# An antibody Fv against a DUF7054 protein from Arachis

The binder covered two stretches of loop on its target, a DUF7054 domain-containing protein from Arachis. One presented an asparagine, a leucine and a glycine; the other was rich in lysine and arginine. All structures and outcomes described here came from computational prediction, not laboratory measurement.

Target sequence, possibly a single domain: MGGSVSSPGGSLKKSECGVGPTKMLLKVTVENSLGAIQVLMRPEDTVADLIKAVLSIYAYEKRRPPLKDTPPHSYDLHYSPFTLQSLNPNDKLKNLGSRNFFLCSRPPTF

Starting Fv: VH: QVQLQQSGTELKKPGASVKISCKATGYTFTNYAMEWIKQRPGHGLEWIGEILPEEDVTNYNENFKGKATFTANTSSNTVYMQLSSLTSEDSAVYYCARSFVFGAFTYWGQGTLVTVSA VL: DIVMTQSQKFMSTSVGDRVSVTCKASQNIKDSLAWYQEKPGQSPKTLIYSASSRFSGVPDRFTGSASGTDFTLTITNVQSEDLAEYFCQQGFSDPLTFGGGTKLEIK

Backbone model:
């Protein structure tokens, strides 16, 4: 959230006046890996979209530790490694109030 | 006290195979990957790959696919590396080492010298 | 593949000195850097992981530091038993790779 929108305009549509792209720079730390993944997302993207993007970058970079061959819905996103509640996959990123997150494997259900 | 004990020196002819063992004691064998590293004078250290023993999951450096094969015996807390189709390029000291956090290694075996000559 | 470069192949120092062994990564590896010590006739031992964390039992005269892609192992109050070859290793992405090594001689 770095853009400044300070010019009052009579009839000008401020939201359409070439204010920078509506993308958000997010930092996602993956469990057991050093260094966050930085990714540009749209505010309208969902938590599920973010998980998918992060996993794609992680695999492309061949990051350690190697991820298991599991689908994106086997992962949870949290606000931090200390937060027990995972985020709802359908929530929009613009509504989360953070730009820093933690990705981990969902515990197996038994 | 963690200890990795490797099998002894191997003398082989080109074209043969060799199987090196690494027996682990002092920790829960199935909780950690075992790493294999090649040390050849003039070529430094090369990571060969790793095996996670309980799941028998292997991960090889591309340069060693087809050359090295890892197996594990959880009953004896031992991992094995087989090297096939030996050439003089395979003459080296080979180490096993236990995985550690963040891609590091700890607790190295004593090394196994493999010499390939006609 | 990430190339780890230790530009100094040999270094000579004296007991009591301070010496720094350097290592450069060919790309950003964050802090996923380890240092190993290989004494003559012995297998490698882990000194530093995560760029600056000392492994159990390692004397505090061994210090790891990082600046961007440049990594440094600093040995203060060098002792005669520090005669060894020192290797850096990146743990950031596969394949894991090592620096070429730096042999430290003690006068």
């Amino acid at each position: 959230m770095g853009g400044s929108v300070s010019s009052p305009g009579g009839s000008l549509k401020k939201s359409e006046c070439g204010v920078g792209p509506t993308k958000m720079l997010l930092k996602v730390t993956v469990e057991n890996s050093l260094g966050a993944i930085q990714v540009l997302m749209r505010p309208e993207d969902t938590v599920a979209d973010l998980i998918k993007a992060v996993l794609s970058i992680y695999a492309y970079e061949k990051r350690r530790p190697p991820l298991k061959d599991t689908p994106p819905h086997s992962y949870d996103l949290h606000y931090s490694p200390f937060t027990l509640q995972s985020l709802n996959p359908n929530d929009k990123l613009k509504n989360l109030g953070s730009r820093n997150f933690f990705l981990c494997s969902r515990p197996p259900t038994f | 006290q963690v200890q990795l004990q490797q099998s002894g020196t191997e003398l082989k002819k080109p074209g043969a195979s060799v199987k090196i063992s690494c027996k682990a004691t002092g920790y829960t064998f199935t909780n950690y990957a075992m790493e294999w590293i090649k040390q050849r004078p003039g070529h430094g250290l090369e990571w060969i790959g790793e095996i996670l023993p309980e799941e028998d999951v292997t991960n090889y450096n591309e340069n060693f696919k087809g050359k090295a094969t890892f197996t594990a015996n959880t009953s004896s807390n031992t991992v094995y590396m087989q090297l096939s189709s030996l050439t003089s390029e395979d003459s080296a000291v080979y180490y096993c080492a236990r995985s550690f956090v963040f891609g590091a290694f700890t607790y190295w075996g004593q090394g196994t010298l493999v010499t390939v000559s006609a | 593949d990430i190339v780890m470069t230790q530009s100094q192949k040999f270094m000579s120092t004296s007991v009591g000195d301070r010496v720094s062994v350097t290592c450069k990564a060919s790309q950003n590896i964050k802090d996923s850097l380890a240092w190993y010590q290989e004494k003559p006739g012995q297998s490698p031992k882990t000194l530093i992981y995560s760029a600056s964390s000392r492994f159990s039992g390692v004397p505090d005269r061994f210090t790891g530091s990082a600046s961007g892609t440049d990594f440094t192992l600093t040995i203060t109050n060098v002792q005669s038993e520090d005669l060894a070859e020192y290797f850096c290793q990146q743990g950031f992405s596969d394949p894991l790779t090592f620096g070429g090594g730096t042999k430290l001689e003690i006068k």

Numbering runs sequentially along each chain. H: and L: mark the binder's heavy and light chains, and unprefixed residues belong to the target.

Initially, R64 formed salt bridges with H:E35, H:E50 and L:D94, while CDR-L3 hydrogen-bonded to the backbone of K62 and R64. The starting design served as the first running best.

## The L34 loop and the basic stretch

The first candidate combined H:L52W in CDR-H2, where leucine made no lasting contact, with H:F102Y in CDR-H3, where phenylalanine lay against N32 and L34. The pair was predicted to reduce affinity greatly. No reliable binding arrangement emerged, so the contacts offered no explanation.

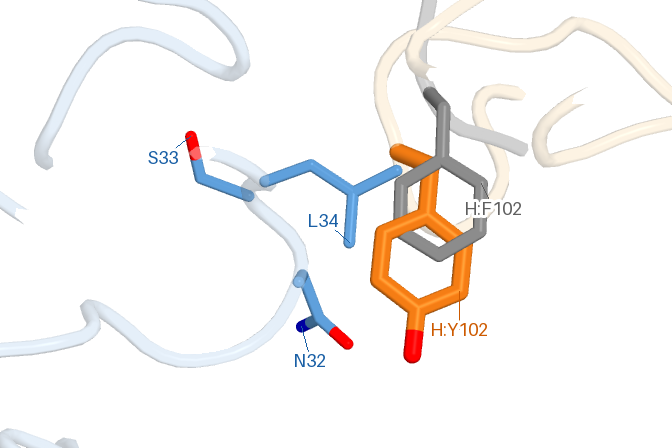
H:F102Y beside N32, S33 and L34, with the old side chain gray, the new one orange and target residues blue. Here and below, any dashes link polar atoms that lie close in one sampled model; a bond that most other predictions lack is treated as absent in the text.

Next came L:D31W in CDR-L1, where aspartate grazed L34, and L:S93E in CDR-L3, where serine rested on K62. Of the two designs, the better predicted binder was the running best, by far. The variant could not be placed with confidence. Tryptophan may have crowded L34, or glutamate may have been repelled by nearby E61.

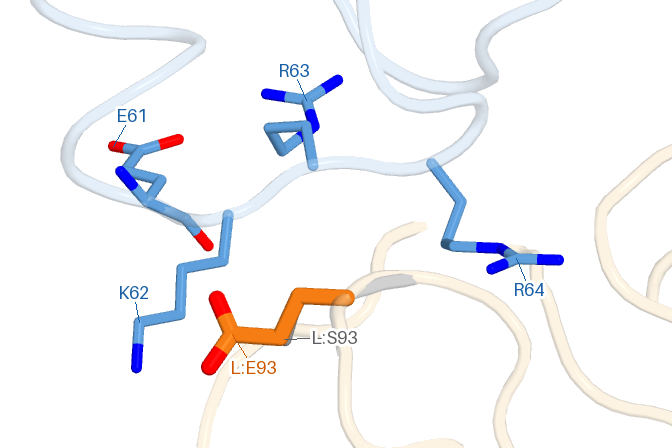
L:S93E overlaid on the earlier pose, near E61, K62, R63 and R64.

H:E50F and H:E55K replaced the CDR-H2 glutamates paired with R64 and K68, respectively, and H:F102Y altered the ring against N32 and L34. On this prediction, binding was about the same, and the running best stood. H:F50 lay against R64 and P66, H:K55 formed a salt bridge with D69, and H:Y102 kept the old contacts. The new interactions plausibly offset the lost ones.

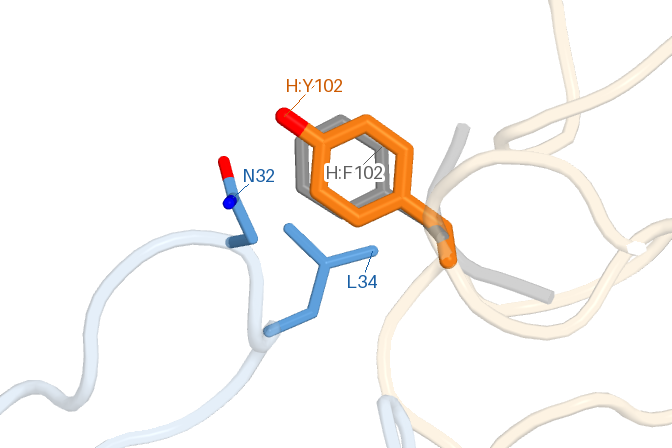
H:F102Y beside N32 and L34.

H:F102L removed that ring, while L:K30R changed a CDR-L1 lysine touching L34 and G35. The computed consequence was severely weakened binding, with no dependable pose. Leucine may have offered too little flat surface, though the larger arginine head group could also have been responsible.

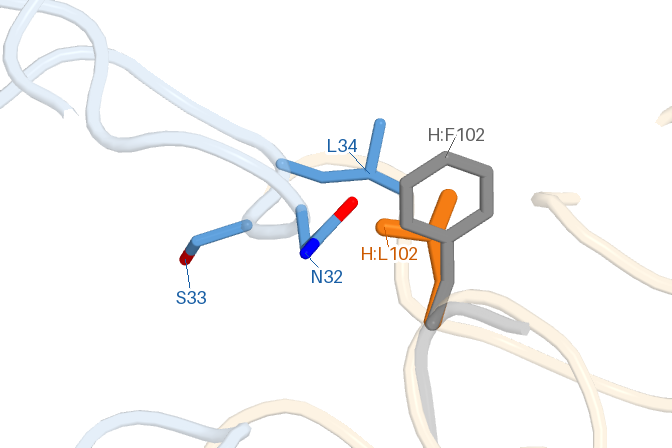
H:F102L overlaid on the earlier pose, near N32, S33 and L34.

## Around R64 and K68

Another candidate replaced three acids: H:E50R at the salt bridge to R64, H:E55P at the one to K68, and L:D31S at the fringe of L34. These replacements sharply lowered predicted affinity and left the pose uncertain. An arginine facing R64 would likely be repelled, and proline may have distorted CDR-H2.

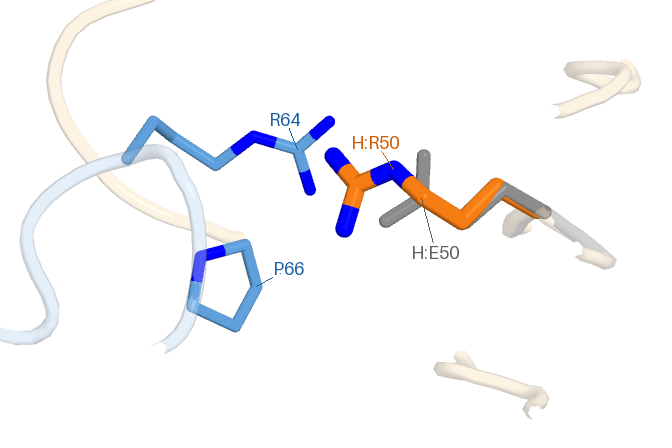
H:E50R overlaid on the earlier pose, near R64 and P66.

H:N59Y enlarged a CDR-H2 residue that brushed R64 and P66. It came with L:F92W, at a CDR-L3 phenylalanine that leaned on R63 and shared a backbone hydrogen bond with R64. In the modelled complex, this was a strongly affinity-reducing change. No convincing pose remained, perhaps because one of the bulkier side chains did not fit.

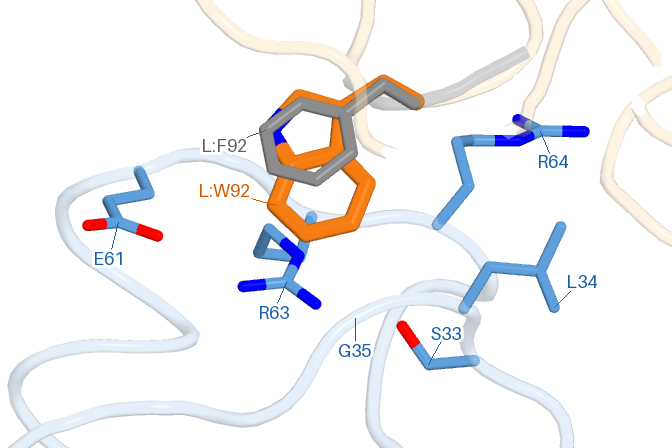
L:F92W overlaid on the earlier pose, near L34, E61, R63 and R64.

H:E55K, at the K68 salt bridge, and H:F102Y, against N32 and L34, were then joined by L:L96V, at a CDR-L3 leucine touching R64. The better predicted binder was the variant, which became the running best with all three replacements. H:K55 had no persistent partner, while H:Y102 and L:V96 kept their predecessors' contacts. Valine may have given R64 more room, but the contacts did not explain the gain, and no replacement was tested alone.

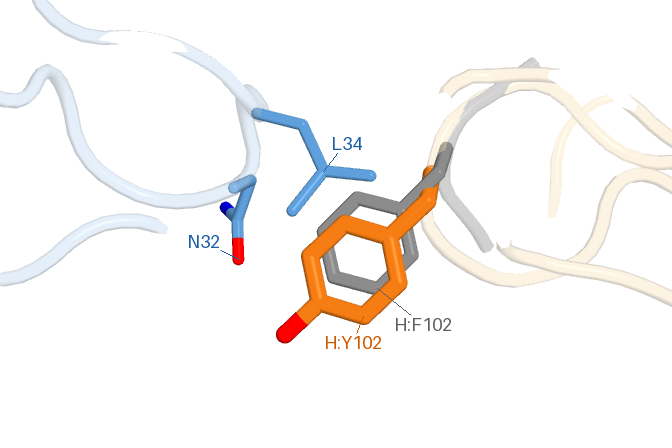
H:F102Y beside N32 and L34.

## CDR-L3 and the R63 side chain

On this background, H:L52S shortened the leucine that lacked a stable contact, and L:F92Y added a hydroxyl to the ring on R63. Binding was predicted to be essentially no different, so neither was carried forward. H:S52 remained unengaged, while L:Y92 kept the old interactions and added a hydrogen bond to R63. Such a bond may gain little when water can satisfy the same groups.

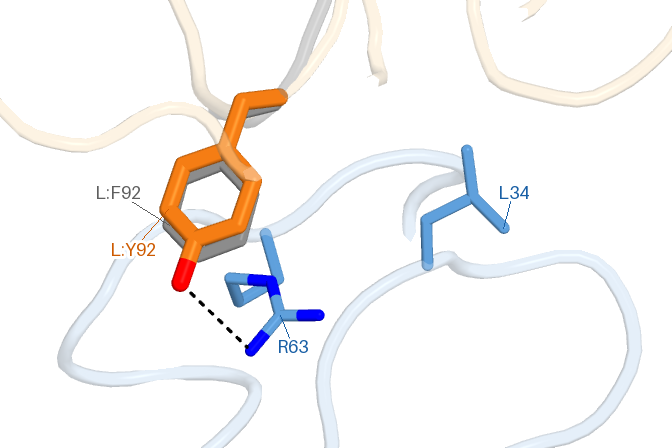
L:F92Y beside L34 and R63.

H:N59D placed an acid at the edge of R64 and P66, L:F92G deleted the side chain on R63, and L:S93E changed the serine on K62. The expected consequence was much weaker binding, and the complex had no trustworthy arrangement. Glycine probably sacrificed packing and loosened the loop, although L:S93E had also appeared in an earlier setback.

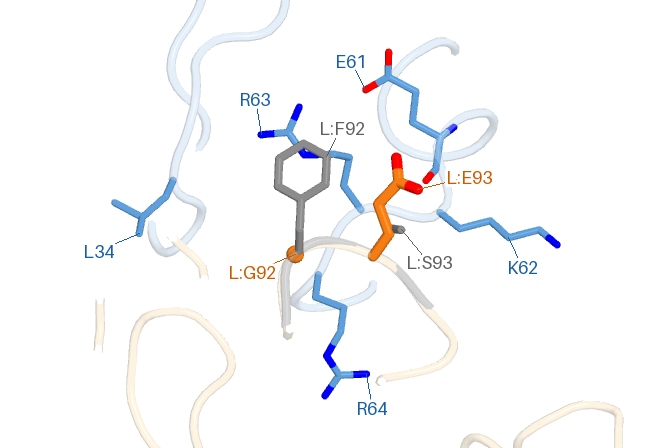
L:F92G and L:S93E overlaid on the earlier pose, near L34, E61, K62, R63 and R64.

H:Y102L and L:F92Q replaced the rings on N32 and L34 and on R63. With them came L:D94N, at an aspartate that bonded to the K62 backbone and both touched and ion-paired with R64. Together they lowered modelled affinity steeply, leaving the binder's position unresolved. Losing two aromatic faces and a charge offered several possible causes.

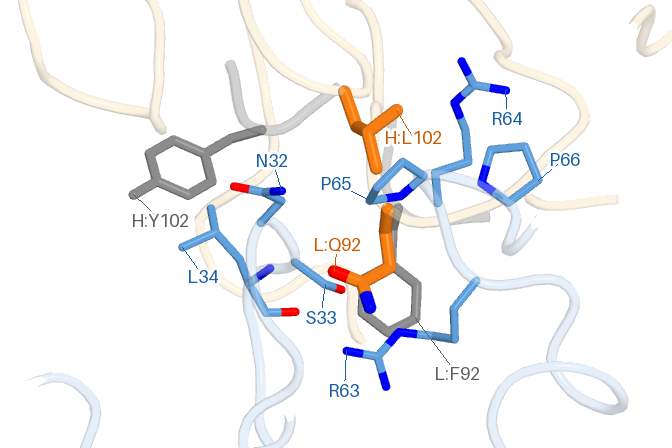
H:Y102L and L:F92Q overlaid on the earlier pose, near N32, L34, R63 and R64.

H:E50R, at the R64 salt bridge, was next paired with L:F92I, at the ring on R63. This was computed to be a heavily affinity-reducing change, without a credible pose. Charge repulsion was again a likely cause, and branched isoleucine may have been a poor substitute for a flat ring.

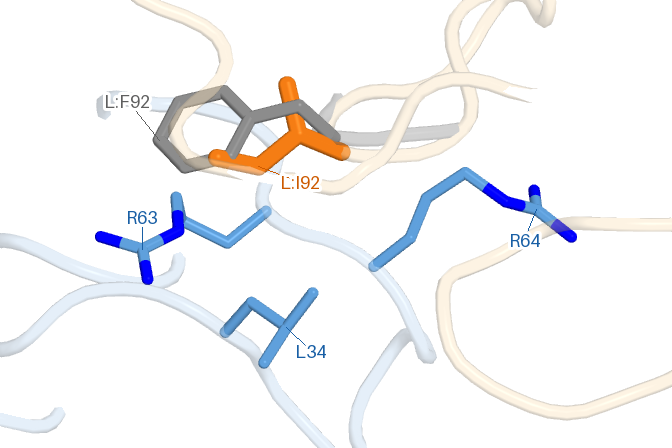
L:F92I overlaid on the earlier pose, near L34, R63 and R64.

H:Y102P changed the tyrosine against N32 and L34, and L:F92W enlarged the ring on R63. The running best was by far the better predicted binder, and the variant's placement was unreliable. Proline may have reshaped CDR-H3. Both candidates carrying L:W92 had now fared badly, suggesting a size limit without proving one.

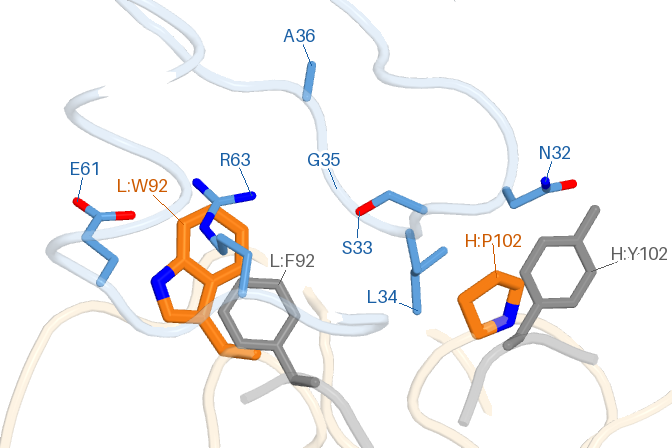
L:F92W and H:Y102P near N32, L34, G35, E61 and R63.

## CDR-H2 and the P66 to K68 segment

H:E50F, replacing the glutamate paired with R64, was combined with H:L52W, at the unengaged leucine. On this prediction binding became stronger, and both entered the running best. H:F50 rested on P66, while H:W52 spread across P66, L67 and K68 and hydrogen-bonded to the L67 backbone. Elsewhere, H:T30 gained a backbone hydrogen bond to K68, H:K55 paired with D69, and H:V101 met N32.

Proline rings sit well against aromatic faces, so this broader coverage probably outweighed the lost salt bridge. H:W52 and H:Y102 had fared badly together in the first candidate, so their value apparently depended on the surrounding replacements.

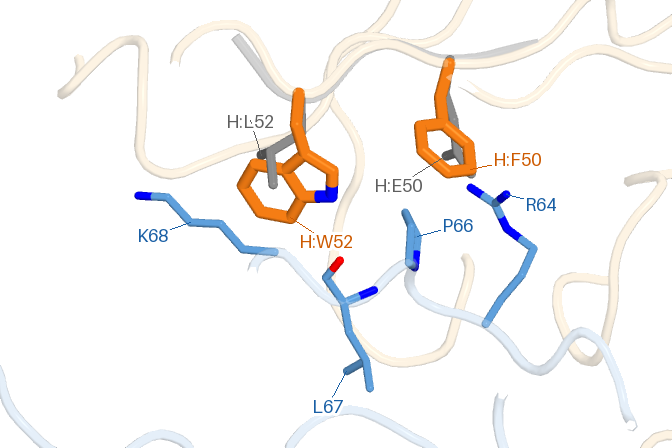
H:L52W and H:E50F beside R64, P66, L67 and K68, with the old binder overlaid on the new pose.

## CDR-L3 and the K62 backbone

L:F55I changed a CDR-L2 residue with no regular target contact, and L:S93T added a methyl group to a serine that now only skimmed E61 through R64. The predicted consequence was strengthened binding, and this candidate became the running best. L:I55 remained unengaged, but L:T93 hydrogen-bonded to the K62 backbone.

The binder also shifted. H:Y32 met N32, and H:V101 gained a backbone hydrogen bond with N32 and contact with P81. H:W52 lost its hold on L67, and H:T30 its bond to K68. Threonine's branching may have oriented its hydroxyl, though a contribution from L:I55 could not be excluded.

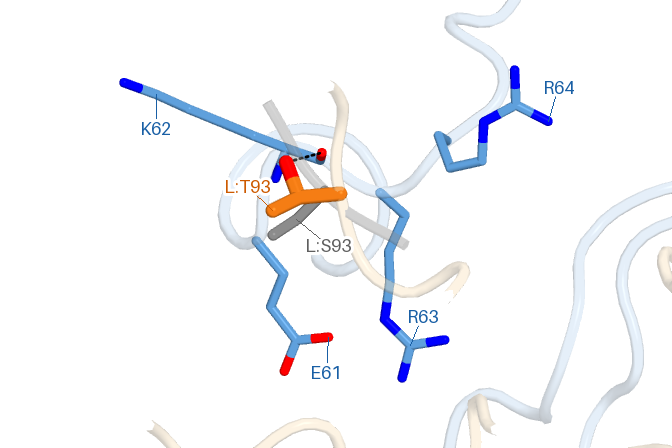
L:S93T beside E61, K62, R63 and R64.

L:T93S changed the threonine bonded to K62 back to serine, while L:D94E lengthened the aspartate that touched and ion-paired with R64. The pair lowered predicted affinity and was not kept. L:S93 made only glancing contacts. L:E94 touched K62 and R64 and formed a backbone hydrogen bond with K62, but lacked the salt bridge. The pose moved again, restoring some contacts with L67 and K68 while losing the recent gains of H:Y32 and H:V101. Either the lost hydroxyl bond or the lost ion pair could have mattered.

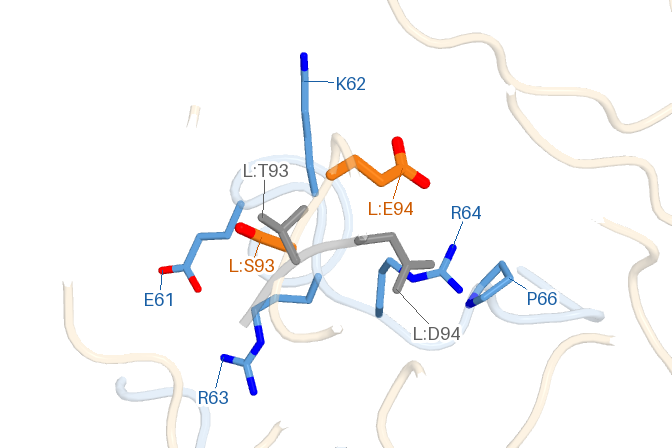
L:D94E and L:T93S beside E61, K62, R63, R64 and P66.

## The assembled interface

The best design overall carried H:E50F, H:L52W, H:E55K, H:F102Y, L:F55I, L:S93T and L:L96V. It was predicted to bind far better than the start, with a confidently modelled interface.

Final Fv: VH: QVQLQQSGTELKKPGASVKISCKATGYTFTNYAMEWIKQRPGHGLEWIGFIWPEKDVTNYNENFKGKATFTANTSSNTVYMQLSSLTSEDSAVYYCARSFVYGAFTYWGQGTLVTVSA VL: DIVMTQSQKFMSTSVGDRVSVTCKASQNIKDSLAWYQEKPGQSPKTLIYSASSRISGVPDRFTGSASGTDFTLTITNVQSEDLAEYFCQQGFTDPVTFGGGTKLEIK

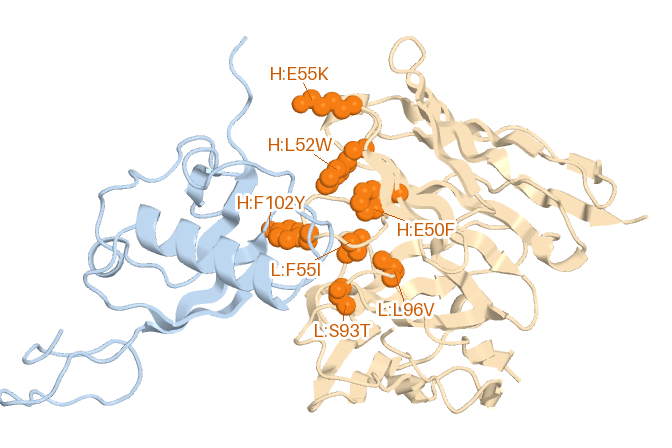
The final complex, with the target pale blue, the binder pale orange and side chains differing from the start as orange spheres.

The predictions favored surrounding R64 with acids at H:E35 and L:D94 and a small hydrophobe at L:V96. Alongside, they favored phenylalanine or tyrosine at L:92 against R63, and L:T93 bonded to the K62 backbone. Aromatic H:F50 and H:W52 together suited P66, while H:E54 paired with K68 and L:K30 with E61.

At the other loop, H:Y32 and H:V101 held N32, L:S32 and L:A34 covered L34, and L:D31 and L:S50 bonded to the backbone of A36 and G35. Phenylalanine or tyrosine was favored at H:102, where tyrosine ended against T29 and P81.

The predictions disfavored candidates with arginine at H:50, leucine or proline at H:102, tryptophan or nonaromatic residues at L:92, glutamate at L:93, or substitutes for L:D94. Because every replacement was tested in combination, these preferences remained inferences.